# Side-chain replacements in a nanobody against methylthioribose-1-phosphate isomerase

Target, bacterial methylthioribose-1-phosphate isomerase: MILGGDRVAANGDVANKLGTFALSVICKAYGVPFYSVVPVSTIDFSINDGSAIPIEEREAEEVTHVQGVQVAPSGMQVYNPAFDVTPHQNITGIITEKGIMYPPFKENIERIRNGETL

Starting nanobody, numbered sequentially like the target: EVQLVESGGGLVEAGGSLRLSCVASGLTALIFSMAWFRQVPGQEREFVSHISRFYDDTYYADSVKGRFTISRDNAKNAMYLQMNELKPDDTAVYYCAAVVRYINRRDRAENYNFWGQGTQVTVSS

All structures and binding outcomes here are computer predictions, not measurements.

## Leu30→Gln, Phe32→Leu and Val100→Thr

This candidate ranks far lower than the starting design. In the original CDR1, Leu30 rests against the target's helical Ala22 and Val25, and Phe32 against its Phe21, Val85 and Pro87. Val100 in CDR3 only grazes target Phe21. The replacements make this nonpolar contact more polar and less bulky, and the model cannot place the nanobody reliably.

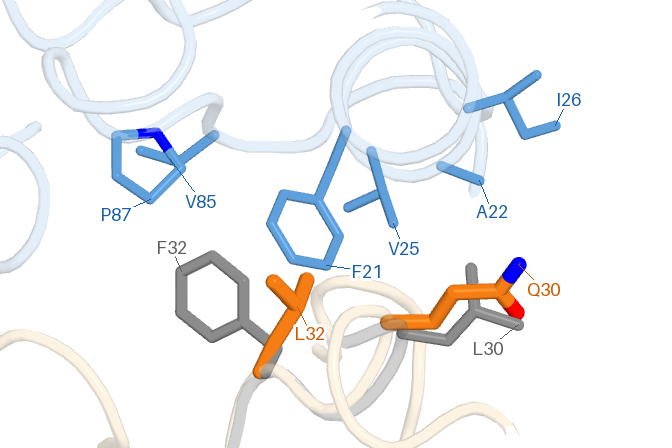
Phe32→Leu and Leu30→Gln on the earlier pose, with old side chains gray, new ones orange and target residues, including Phe21, Ala22 and Val25, blue. The close-ups each come from a single predicted structure, whose polar contacts are dashed; only those that persist from model to model count as bonds in the text.

## Phe32→Leu

Alone, this replacement is predicted to weaken binding sharply, again leaving no dependable pose. Leucine is hydrophobic too, so the target's Phe21 and Pro87 probably call for the size and flat face of a ring.

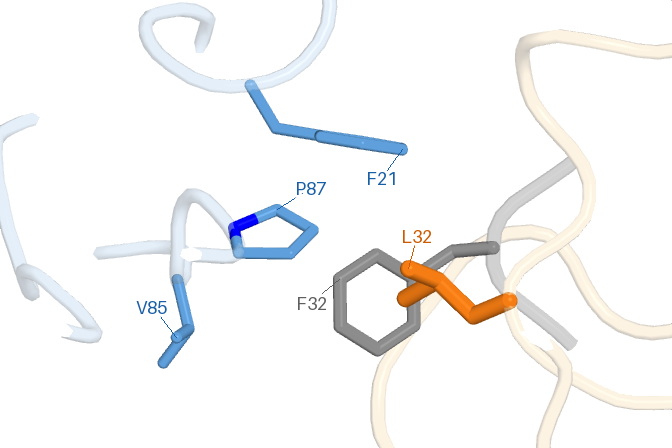
Phe32→Leu beside target Phe21, Val85 and Pro87.

## Phe54→Tyr and Glu110→Gln

The pair ranks higher and becomes the best design so far. In CDR2, Tyr54 keeps phenylalanine's contacts with target Phe21 and Pro87, while position 110 in CDR3 has no consistent partner before or after. The contacts therefore do not explain the gain or show which replacement supplies it.

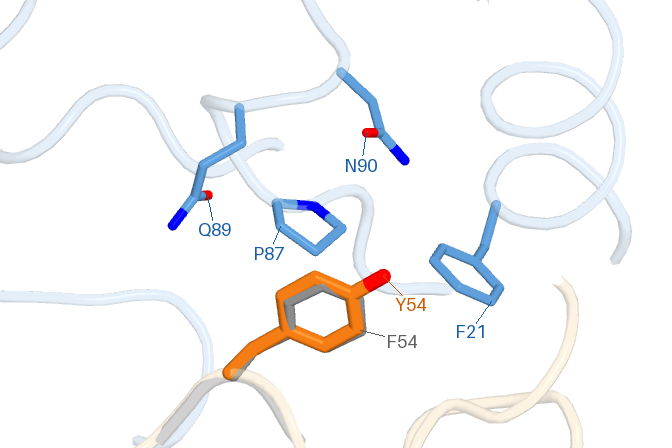
Phe54→Tyr near target Phe21, Pro87, Gln89 and Asn90.

## Val100→Thr, Asn104→Gln and Asn111→Arg

Predicted binding is stronger, and all three CDR3 replacements carry forward. Asn104 hydrogen-bonds to the backbone of target Ile55, whereas the longer glutamine bonds to that of Ile53 and lies against Ile55. Asn111 scarcely reaches target Glu57, but arginine forms a salt bridge with it and touches Tyr79. Thr100, like valine, just brushes target Phe21. Longer reach and complementary charge plausibly help, though neither is tested alone.

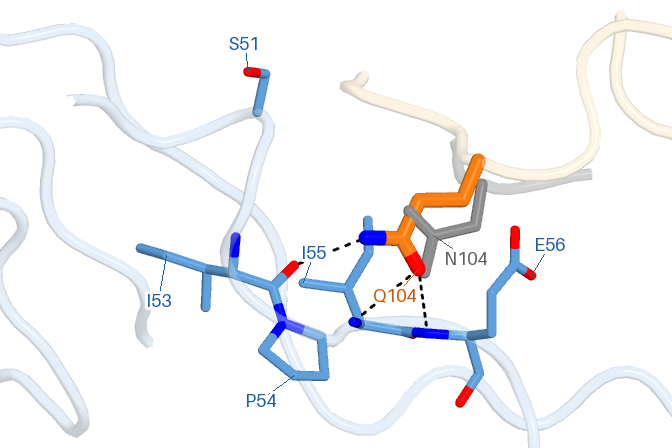
Asn104→Gln along the target loop containing Ile53, Pro54, Ile55 and Glu56.

## Ala29→Met, Phe32→Trp and Arg111→Phe

By the model, this candidate is much less likely to bind than the best design so far. No reliable pose emerges. CDR1 gains bulk where Ala29 skims target Phe21 and Val25 and where Phe32 meets Phe21 and Pro87. Position 111 also gives up the charge that pairs with target Glu57. Either crowding or the lost salt bridge could contribute.

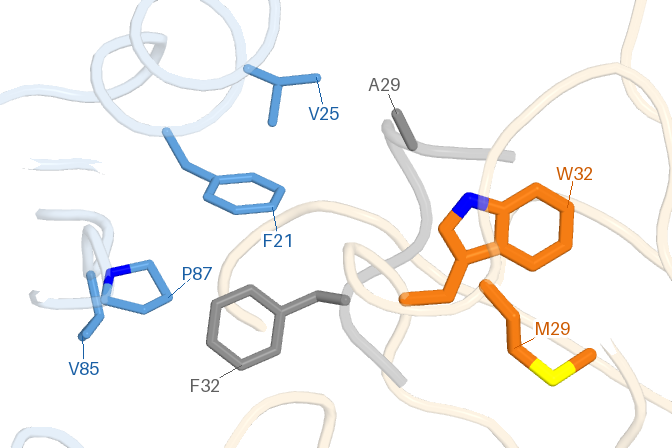
Phe32→Trp and Ala29→Met on the earlier pose, near target Phe21, Val25 and Pro87.

## Ala29→Val

This single replacement ranks far worse. Valine makes fuller contact with target Val25 than alanine does, but the nanobody's pose shifts. A branched side chain may not fit beside this helix without disturbing the rest of the interface, so an added contact need not be a gain.

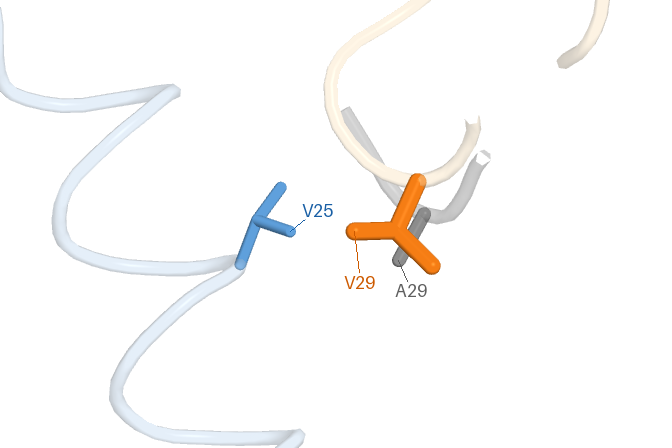
Ala29→Val next to target Val25.

## Phe32→Pro

Predicted binding is much weaker, and the placement becomes uncertain. Proline removes the aromatic ring that meets target Phe21 and Pro87, and it may also distort the CDR1 backbone. As with leucine, being nonpolar appears insufficient here.

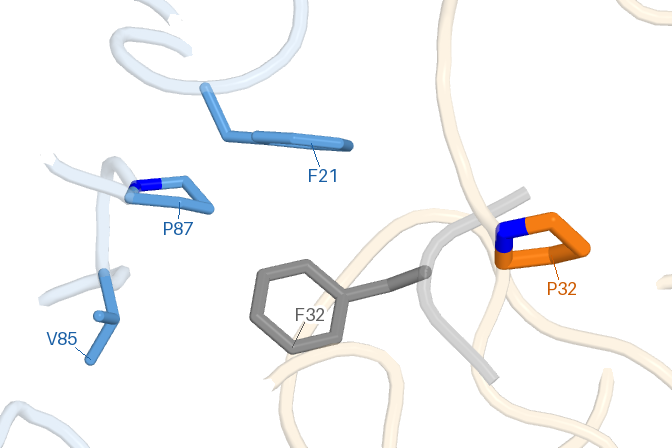
Phe32→Pro on the earlier pose, facing target Phe21, Val85 and Pro87.

## Tyr54→Lys, Tyr102→Met and Ile103→Ser

Together these rank far lower, with no trustworthy pose. Lysine puts a charge where the Tyr54 ring lies against target Phe21 and Pro87. Methionine replaces a CDR3 tyrosine that touches target Ser51, Ile55 and Val85 and hydrogen-bonds to the Ser51 backbone. Ile103 has only glancing contact with target Ile55 and Tyr79. Charge on a nonpolar patch is a plausible cause, but the effects cannot be separated.

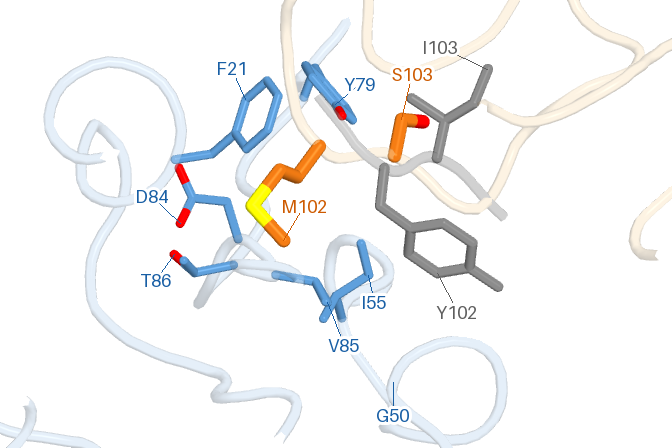
Tyr102→Met and Ile103→Ser on the earlier pose, near target Ile55, Tyr79 and Val85.

## Ala29→Pro, Phe32→Tyr and Arg105→Ser

The model finds this candidate far less likely to bind. It settles on no clear pose. Arg105 has no regular partner beforehand, which points tentatively to CDR1. Proline may strain the loop beside target Val25, or tyrosine's hydroxyl may sit poorly by target Phe21 and Pro87.

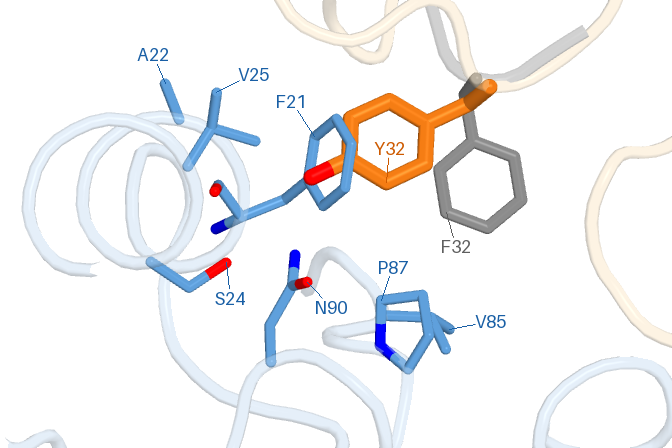
Phe32→Tyr on the earlier pose, among target Phe21, Val25, Val85 and Pro87.

## Arg101→Tyr, Arg105→Asp and Arg111→Asn

Replacing these CDR3 arginines is predicted to weaken binding greatly. Tyr101 touches target Leu18 and Tyr79 but lacks arginine's hydrogen bond to Tyr79. Asn111 stays against Tyr79 and loses the salt bridge to target Glu57, while Asp105 brings a negative charge close to that same glutamate. The binder's Ile103 and Gln110 gain contact with target Tyr79 and Gln77, respectively. The poorer charge match probably outweighs these additions.

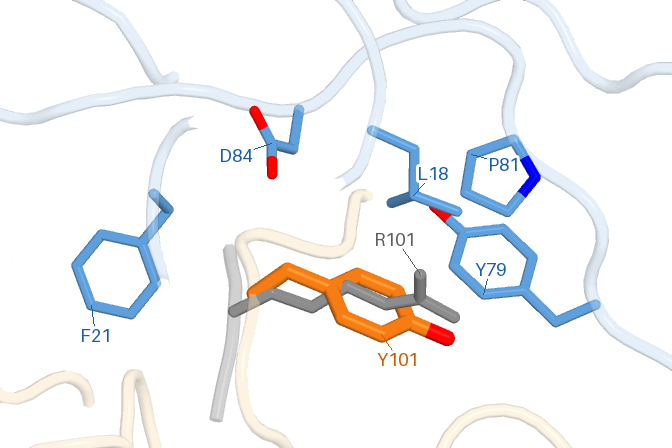
Arg101→Tyr near target Leu18, Tyr79 and Pro81.

## Leu30→Pro and Phe32→Ser

This pair ranks much worse. Leu30's reach to target Ala22 and Val25 goes, along with the ring that meets target Phe21 and Pro87. Losing so much hydrophobic surface from CDR1 could explain why the model finds no convincing placement.

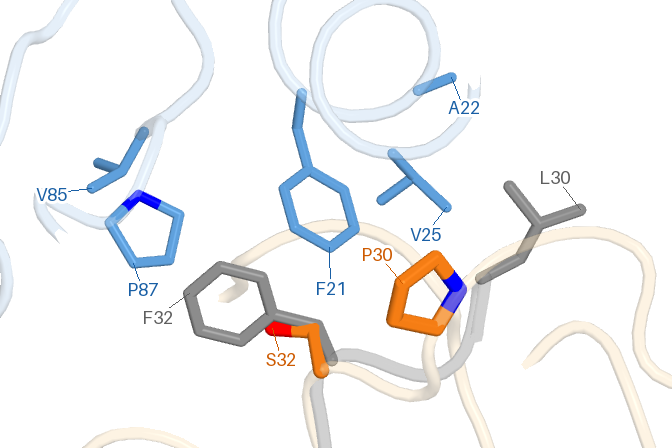
Leu30→Pro and Phe32→Ser on the earlier pose, opposite target Phe21, Ala22, Val25 and Pro87.

## Tyr102→Glu and Gln104→Val

The candidate ranks lower than the best design so far. Of tyrosine's target partners, Glu102 keeps only Val85, losing Ser51 and Ile55. Val104 touches target Ile55 and Glu56, but its side chain cannot hydrogen-bond to the Ile53 backbone. Elsewhere, the binder's Tyr55 trades its hydrogen bond to target Asp13 for one to the Ser51 backbone, and Arg101 gains contact with target Pro81. The chemistry seems reversed, with charge at a largely nonpolar site and hydrocarbon facing polar backbone.

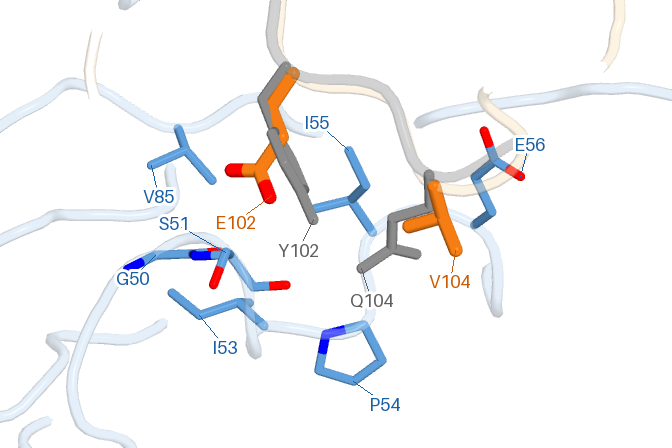
Tyr102→Glu and Gln104→Val by target Ser51, Ile53, Ile55 and Val85.

## Leu30→Asn and Tyr55→Ile

Predicted binding weakens steeply, and no pose is reliable. Asparagine brings a polar amide to the nonpolar target residues Ala22 and Val25. In CDR2, isoleucine removes both the hydroxyl that bonds to target Asp13 and the ring that lies along Asp49, Gly50 and Ser51. Either change could be responsible.

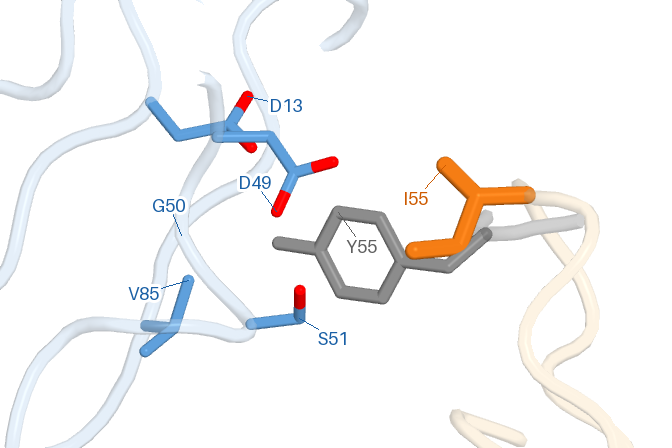
Tyr55→Ile on the earlier pose, near target Asp13, Asp49, Gly50 and Ser51.

## Tyr55→Phe and Arg101→Gly

These replacements make binding less likely, by the model. Phe55 still lies along target Gly50 and Ser51, but loses the Asp13 hydrogen bond and the Asp49 contact. Gly101 gives up arginine's hold on target Tyr79, and the binder's Phe32 slips off target Pro87. The missing hydroxyl may matter, but so may the lost arginine or the flexibility that glycine adds.

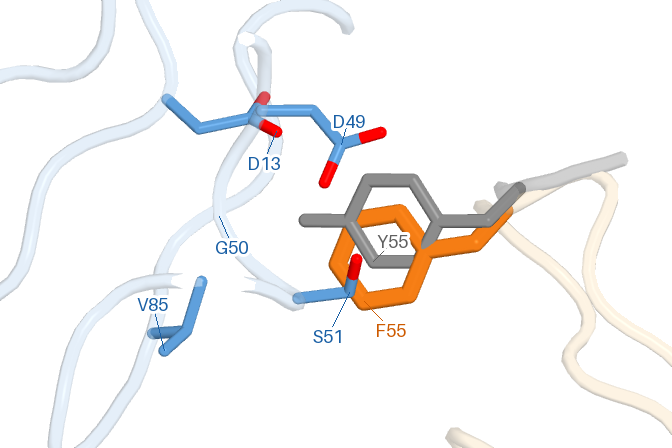
Tyr55→Phe beside target Asp13, Asp49, Gly50 and Ser51.

## Tyr102→Leu

This replacement is predicted to strengthen binding and is kept. Leucine retains contact with target Ser51, Ile55 and Val85, although tyrosine's hydrogen bond to the Ser51 backbone disappears. That bond appears dispensable, and a compact hydrophobic side chain may fit better between the target's isoleucine and valine.

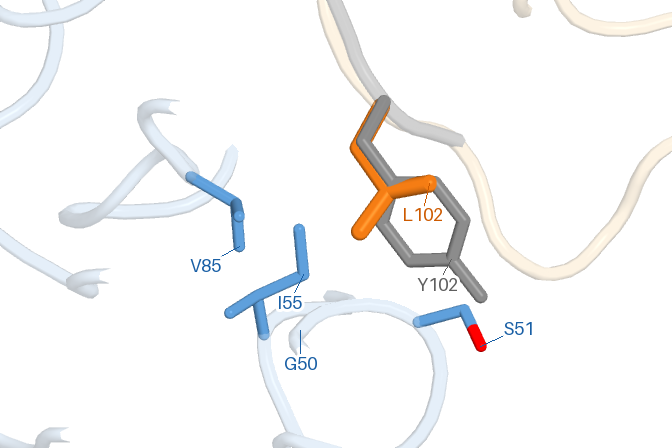
Tyr102→Leu among target Gly50, Ser51, Ile55 and Val85.

## The resulting design

The best design overall carries Phe54→Tyr, Val100→Thr, Tyr102→Leu, Asn104→Gln, Glu110→Gln and Asn111→Arg. It ranks far higher than the start, and its interface is predicted with confidence.

Final nanobody: EVQLVESGGGLVEAGGSLRLSCVASGLTALIFSMAWFRQVPGQEREFVSHISRYYDDTYYADSVKGRFTISRDNAKNAMYLQMNELKPDDTAVYYCAAVTRLIQRRDRAQRYNFWGQGTQVTVSS

In this complex, Gln104 hydrogen-bonds to the target backbone at Ser51, Ile53 and Ile55, and through its own backbone to Glu56. Arg111 now forms its salt bridge with target Glu56, Arg105 forms one with Glu59, and Arg101 rests against Pro81.

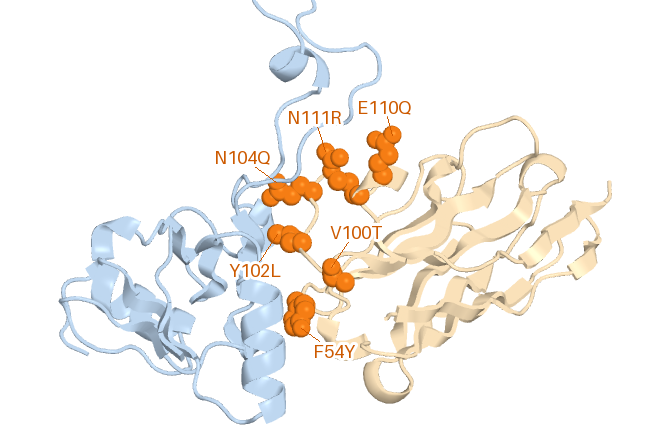
The final complex, with the target pale blue, the binder pale orange and side chains that differ from the start as orange spheres.

## What this target wants from a binder

The predictions favor aromatic rings against target Phe21 and Pro87, with phenylalanine at binder position 32 and tyrosine at 54. Beside them, they favor Leu30 against target Ala22 and Val25, and a small alanine at 29. The binder's Tyr55 offers a hydroxyl to target Asp13, and Leu102 suits the surface formed by target Ser51, Ile55 and Val85.

In the rest of CDR3, the model prefers Gln104 for hydrogen bonds to the target's loop backbone, Arg101 near its Tyr79 and Pro81, and arginines at 105 and 111 facing its glutamates.

The clearest changes to avoid are leucine or proline at 32 and valine at 29, each of which ranks far lower on its own. Evidence from combined replacements also argues against polar residues at 30, charge at 54 or 102, loss of the hydroxyl at 55, and trading the CDR3 arginines for neutral or acidic side chains.